Student: How does a small helical binder cover hydrophobic side chains when so many charged ones surround them? That is the problem at this site on a DksA C4-type domain-containing protein from Actinomycetota.

The target is: MEAARARSLLEAERAEIQSLLAELASVGGEDRDAERETGDKADSANPLSAEGVDDAVVESLRDRLTAIERAEKRLQDGIFGLSVRSRTPIPDERLEAMPTAELTVEEASEQP

The starting minibinder is: SEELTRQLLAPDRAFEDRRKELFRRSQEAKARGDGRETRRLIIEFAGMSPPATEEVYRKVRAAAQ

Structure prediction before any mutation:
């Protein structure tokens, strides 16, 4: 896979995830503080759901962002598209769908 | 084999298609000011967690049963 295409795929996914994190961070962090101050009662009709779900959602999105950052580092180091286990090529079709893939399809199905 | 590879790649493509759809819908809901729907779609997007190797394997095995 060409480096420019790999960078484009990673940048697109990063932009999506950062957009969602920014949306949650502007509400989630201040939301917790605002609820303690009781200034946002109307939004806190279901406060436990909002707080617990926001934390889990942010954690999941940050995990995705971390995987993207690792893939970007491999791209920078000139080893993108190689399995981190065997150093064999990962099929371009897999990288098109999942540019953060670190293993070939066969390796992923074996579960190291 | 190419057939096994294609079978394992189908979940990857389905994941990507749904991720893009959920992102697009979240942006549309945000643009129309529907904060509840926007938040609901972000939660659904995050619940799709990108396939870690283990998670993709688990989903493919479950679907193959």
């Amino acid at each position: 896979m060409e480096a420019a295409r790999a960078r484009s795929l990673l940048e697109a996914e990063r932009a999506e995830i950062q957009s969602l994190l920014a949306e949650l961070a502007s509400v989630g962090g201040e939301d917790r503080d605002a609820e303690r101050e009781t200034g946002d009662k109307a939004d806190s009709a279901n406060p436990l759901s909002a707080e617990g779900v926001d934390d889990a959602v942010v954690e999941s999105l940050r995990d995705r962002l971390t995987a993207i950052e690792r893939a970007e580092k491999r791209l920078q180091d000139g080893i993108f598209g190689l399995s981190v286990r065997s150093r064999t090529p990962i099929p371009d079709e897999r990288l098109e769908a999942m540019p953060t893939a670190e293993l070939t399809v066969e390796e992923a199905s074996e579960q190291p | 084999s190419e057939e096994l590879t294609r079978q394992l790649l189908a979940p990857d493509r389905a994941f990507e298609d749904r991720r893009k759809e959920l992102f697009r819908r979240s942006q549309e809901a945000k643009a129309r000011g529907d904060g509840r729907e926007t938040r609901r779609l972000i939660i659904e997007f995050a619940g799709m967690s990108p396939p870690a190797t283990e998670e993709v394997y688990r989903k493919v095995r479950a679907a193959a049963q």

Tutor: The site offers a patch of leucines, isoleucine and valine, bordered by acidic residues and a few arginines, and the binder meets it with three helices. Every structure here is predicted, and every effect on binding is judged from computed interface scores, with nothing measured.

Student: The first mutant has Leu8Trp and Glu16Arg. Binder Leu8 rests on target Val105, and binder Glu16 on target Ala97. What happens?

Tutor: Computed binding goes up, and this becomes the working design. Both new residues keep those partners, and binder Arg16 adds a hydrogen bond to the backbone of target Glu96. That bond may help, as may removing a negative charge near an acidic stretch, but neither change is tested alone.

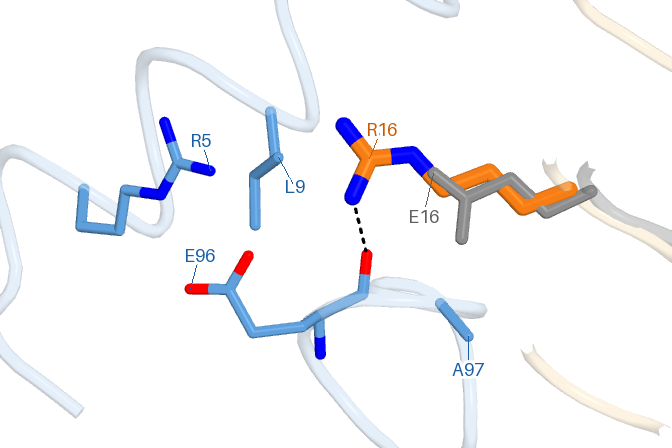
Glu16Arg near target Glu96 and Ala97, with the old side chain gray, the new one orange and target residues blue. The close-ups each come from a single predicted structure, whose polar contacts are dashed; the description keeps to bonds found in a majority of the models.

Student: What about Ile42Trp, Ala52Thr and Ala63Val? Ile42 sits against target Leu20, Glu23 and Leu24, while neither alanine has a steady contact.

Tutor: The mutant is far inferior by the score and is set aside. No reliable bound arrangement emerges. Tryptophan may be too bulky for the space isoleucine fills, although the other changes could contribute.

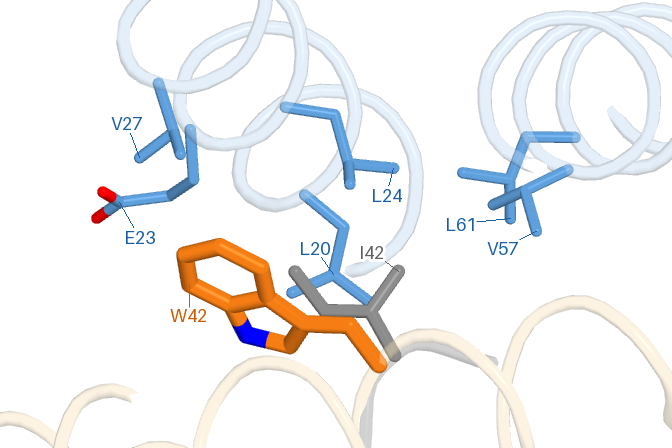
Ile42Trp with target Leu20, Glu23, Leu24 and Val57.

Student: And Phe23Leu alone? That ring, on the binder's first helix, lies across target Glu16, Ser19 and Leu20.

Tutor: It is predicted to be deleterious, so phenylalanine stays. The binder can no longer be placed with confidence. Leucine is also hydrophobic, which suggests that the ring's breadth and shape matter too.

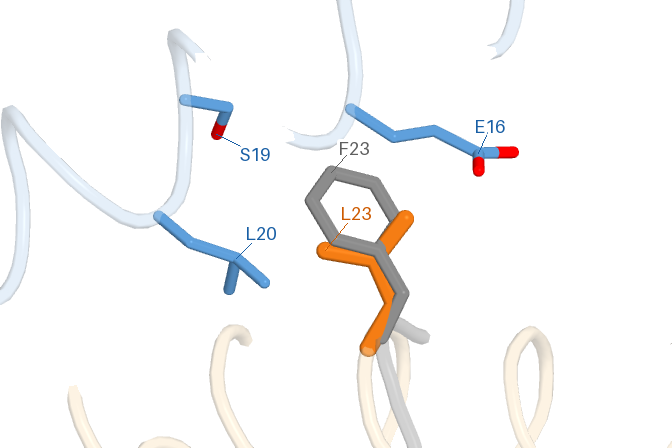
Phe23Leu beside target Glu16, Ser19 and Leu20.

Student: Next come Trp8Leu, Glu21Asp and Thr53Gln. Trp8 touches target Val105, and the other two have no regular partner in the working design.

Tutor: This mutant outperforms it in silico, and all three changes carry forward. The restored Leu8 reaches target Val105 and Ser109, Gln53 grazes target Met98, and Asp21 has no steady contact. Binder Thr5 also gains a hydrogen bond to target Glu106, and binder Arg13 a salt bridge to target Glu93. The first helix may sit better, though no single change can take the credit.

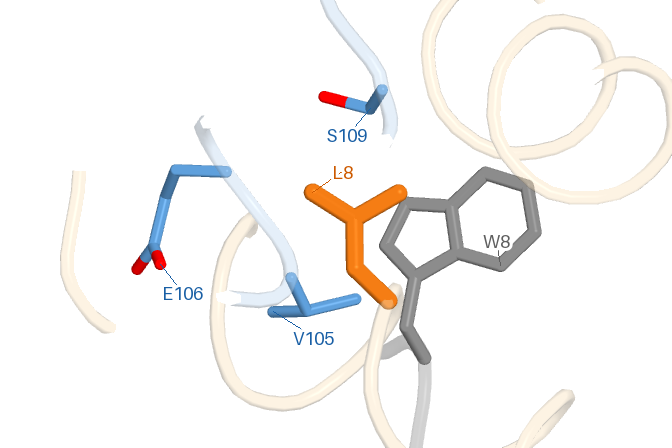
Trp8Leu with target Val105, Glu106 and Ser109.

Student: How do Asp12Gln and Phe15Gln fare? Asp12 forms a salt bridge with target Arg94, and Phe15 leans on target Met98.

Tutor: Computed binding goes down, so neither is kept. Gln12 only brushes the target and Gln15 has no steady partner. The binder shifts, and its Tyr57 loses contact with target Arg94, Ala108 and Ser109. Giving up a charge pair and a hydrophobic contact together probably loosens this region.

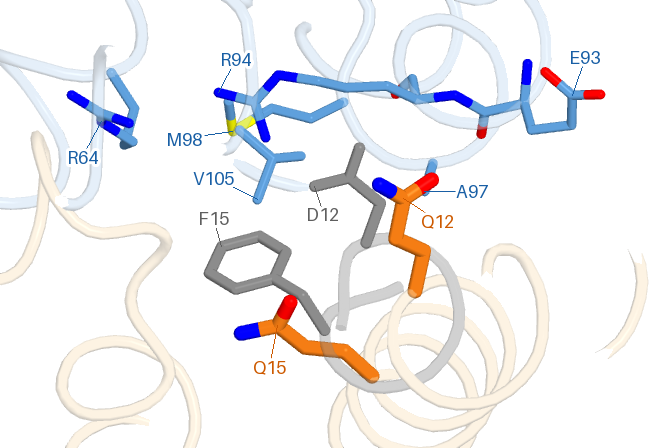
Asp12Gln and Phe15Gln near target Arg94, Ala97 and Met98.

Student: Consider Phe15Asp, Lys30Asn and Ala46Phe. Phe15 touches target Met98, and Lys30 pairs with target Glu23. Ala46, on the second helix, nestles against target Val57 and Leu61, with a backbone hydrogen bond to target Ser60.

Tutor: That combination is predicted to be strongly deleterious and is dropped. It gives no dependable complex. I suspect a ring cannot fit where alanine approaches so closely, but the other two changes also remove contacting side chains.

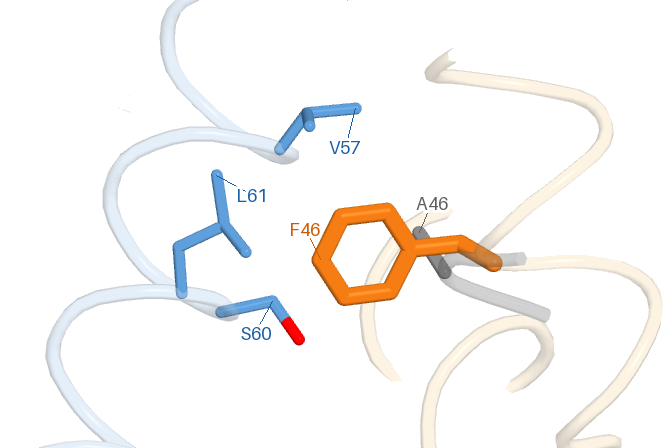
Ala46Phe against target Val57, Ser60 and Leu61.

Student: What of Arg16Lys with Phe45Val? Arg16 lies on target Ala97, and Phe45 on target Ile17, Leu20 and Leu61.

Tutor: Computed binding falls sharply, and the working design stands. The binder's placement becomes uncertain. Valine probably cannot span that hydrophobic patch, and it suits helices less well, though the lysine's share is unknown.

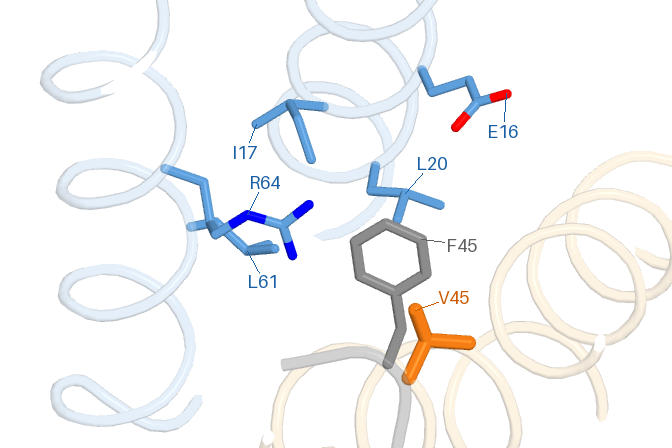
Phe45Val, laid onto the earlier design's pose, among target Ile17, Leu20, Leu61 and Arg64.

Student: And Arg39Leu? In the working design, that arginine just skims target Val53.

Tutor: It is predicted to be about neutral and is not adopted. Leucine settles against target Val53, but that extra hydrophobic contact apparently adds little.

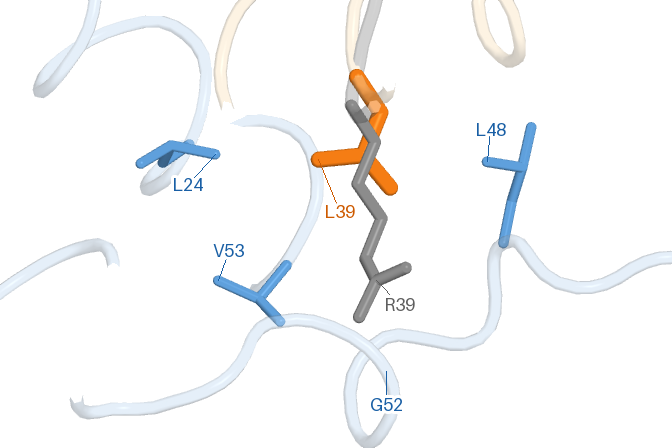
Arg39Leu with target Leu24, Leu48 and Val53.

Student: Another mutant combines Thr5Ile, Arg16Lys and Ala46Tyr. Thr5 hydrogen-bonds to target Glu106, Arg16 touches target Ala97, and Ala46 meets target Val57, Ser60 and Leu61.

Tutor: It underperforms badly in silico and is discarded. There is no trustworthy pose to inspect. Both mutants with a ring at binder position 46 fare poorly, which suggests crowding. So do both with Arg16Lys, however, so the cause is not isolated.

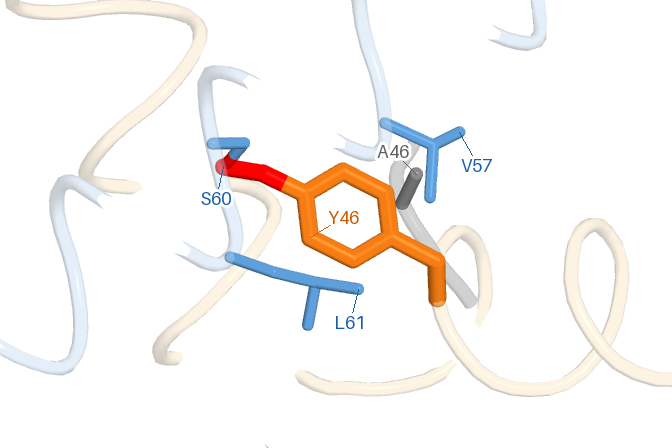
Ala46Tyr beside target Val57, Ser60 and Leu61.

Student: What does Arg13Lys do, given that arginine's salt bridge with target Glu93?

Tutor: Computed binding hardly moves, and arginine stays. Lys13 loses the bridge and lightly touches target Ala97, while binder Arg16 gains a hydrogen bond to the backbone of target Glu96. Either the bridge is worth little or the new bond offsets it.

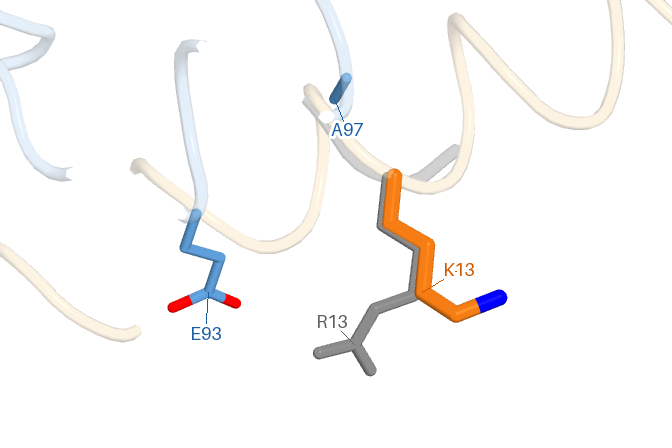
Arg13Lys near target Glu93 and Ala97.

Student: Now take Leu9Glu, Arg19Leu and Phe23His. Binder Leu9 contacts target Glu93, Arg94 and Val105. Arg19 touches target Glu13 and pairs with target Glu16, close to target Arg64. Phe23 covers target Glu16, Ser19 and Leu20.

Tutor: By the score, this mutant is far inferior, and it is left behind. The binder shifts. Its His23 hydrogen-bonds to target Ser19, but its Glu9 puts a negative charge beside target Glu93, and its Leu19 cannot form the salt bridge. Repulsion and the lost pairing plausibly outweigh the new bonding.

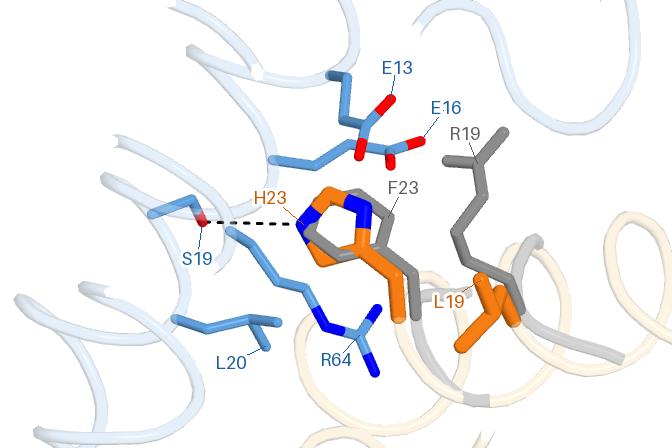
Phe23His and Arg19Leu with target Glu13, Glu16, Ser19, Leu20 and Arg64.

Student: How about Thr5Arg and Thr38Val? Thr5 has its hydrogen bond to target Glu106, and Thr38 rests on target Glu23.

Tutor: The mutant is roughly level by the score, so the threonines remain. Arg5 makes a salt bridge with target Glu106, while Val38 scarcely reaches target Glu23. One polar link may simply substitute for another.

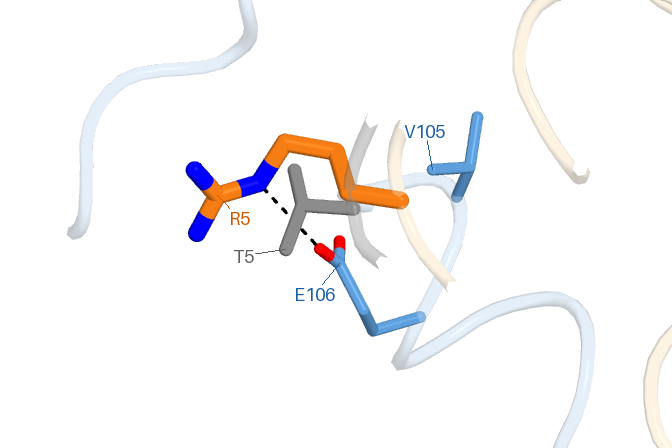
Thr5Arg beside target Val105 and Glu106.

Student: And Phe23Arg, replacing the ring that lies over target Glu16, Ser19 and Leu20?

Tutor: It underperforms in silico and is not retained. Arg23 forms a salt bridge with target Glu16 but leaves target Ser19 and Leu20, and binder Leu9 and Ala46 lose some packing. A charge pair seems a poor trade for the ring's coverage.

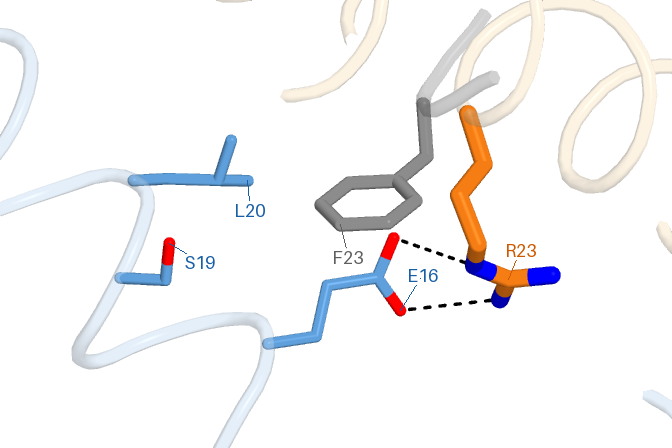
Phe23Arg with target Glu16, Ser19 and Leu20.

Student: What if Asp12Ala comes with Phe23Ile? The aspartate pairs with target Arg94, and the ring has those same partners.

Tutor: Computed binding drops, and the working design is unchanged. Ala12 cannot make the bridge, and Ile23 keeps only target Glu16. Either loss could matter, and the second fits the idea that a smaller aliphatic side chain covers too little here.

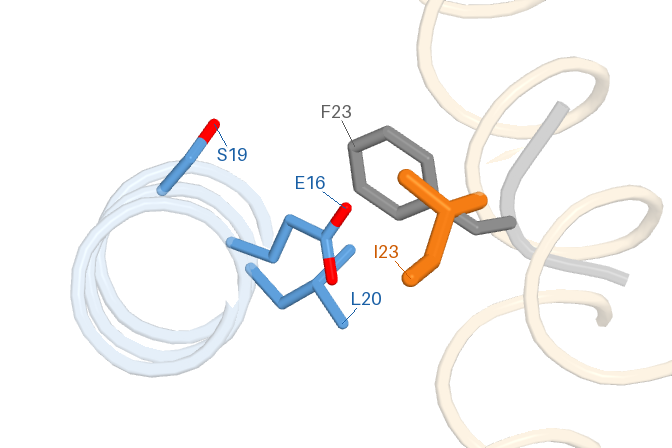
Phe23Ile near target Glu16, Ser19 and Leu20.

Student: Then there is Asp12Phe with Ile43Met. Asp12 again starts paired with target Arg94, and Ile43 touches target Val57.

Tutor: The pair is predicted to be highly deleterious and is rejected. Phe12 lies against target Arg94 and Met98, and Met43 against target Val53 and Val57. Yet the salt bridge is gone, and binder Thr5 and Leu8 lose target Glu106 and Ser109, respectively. The added hydrophobic contact apparently cannot compensate.

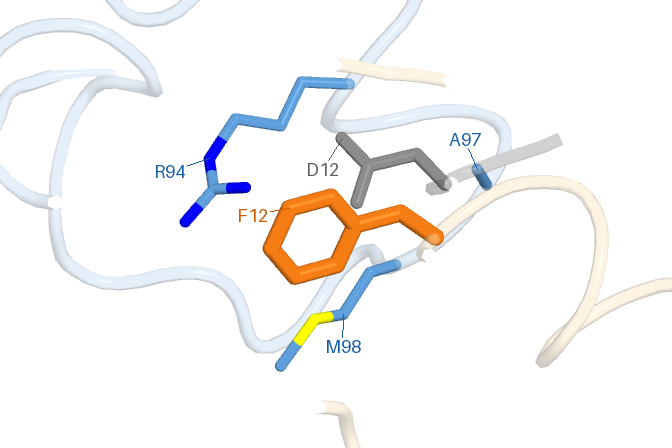
Asp12Phe among target Arg94, Ala97 and Met98.

Student: What about Pro11Val? That proline is in the binder's first helix and has no steady contact with the target.

Tutor: The mutant is far superior by the score and becomes the working design. Val11 has no steady contact either. Elsewhere, binder Arg19 gains a hydrogen bond to the backbone of target Ala97, and binder Pro50 meets target Arg64 and Met98, while binder Phe15 leaves that methionine. The effect looks indirect. Proline lacks the amide hydrogen that helical bonding needs, so replacing it may let the helix seat better.

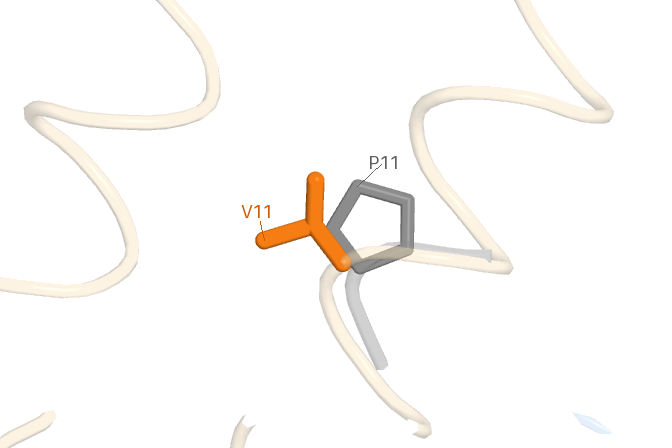
Pro11Val, with no target residue close enough to be drawn.

Student: Which design comes out best overall?

Tutor: That one, which far outperforms the start in silico and has a confidently predicted interface. It carries Pro11Val, Glu16Arg, Glu21Asp and Thr53Gln.

Its sequence is: SEELTRQLLAVDRAFRDRRKDLFRRSQEAKARGDGRETRRLIIEFAGMSPPAQEEVYRKVRAAAQ

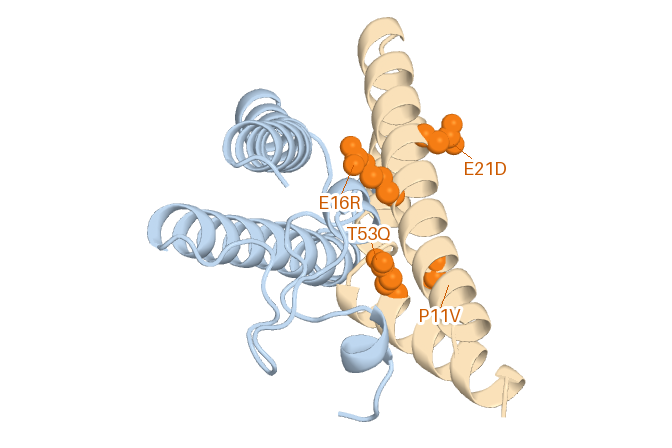
The whole final complex, with the target pale blue, the binder pale orange and side chains that differ from the start as orange spheres.

Student: So what does this target want from a binder?

Tutor: The predictions favor a closely fitted hydrophobic center over target Leu20, Leu24, Val57 and Leu61. Binder Phe23 has the clearest support, since leucine and arginine each underperform as single changes. Combined changes also point to a medium aliphatic side chain at binder position 42, a large ring at 45 and a small residue at 46.

Around that center, they favor binder Asp12 paired with target Arg94, leucines at binder positions 8 and 9 against target Val105, and arginines at 16 and 19 bonding to the target's backbone, though none is tested alone. Binder positions 5, 13, 38 and 39 look more tolerant.

They disfavor bulky rings at binder positions 42 and 46, an acid beside target Glu93, and proline at binder position 11, where the helix itself seems to matter even without a target contact.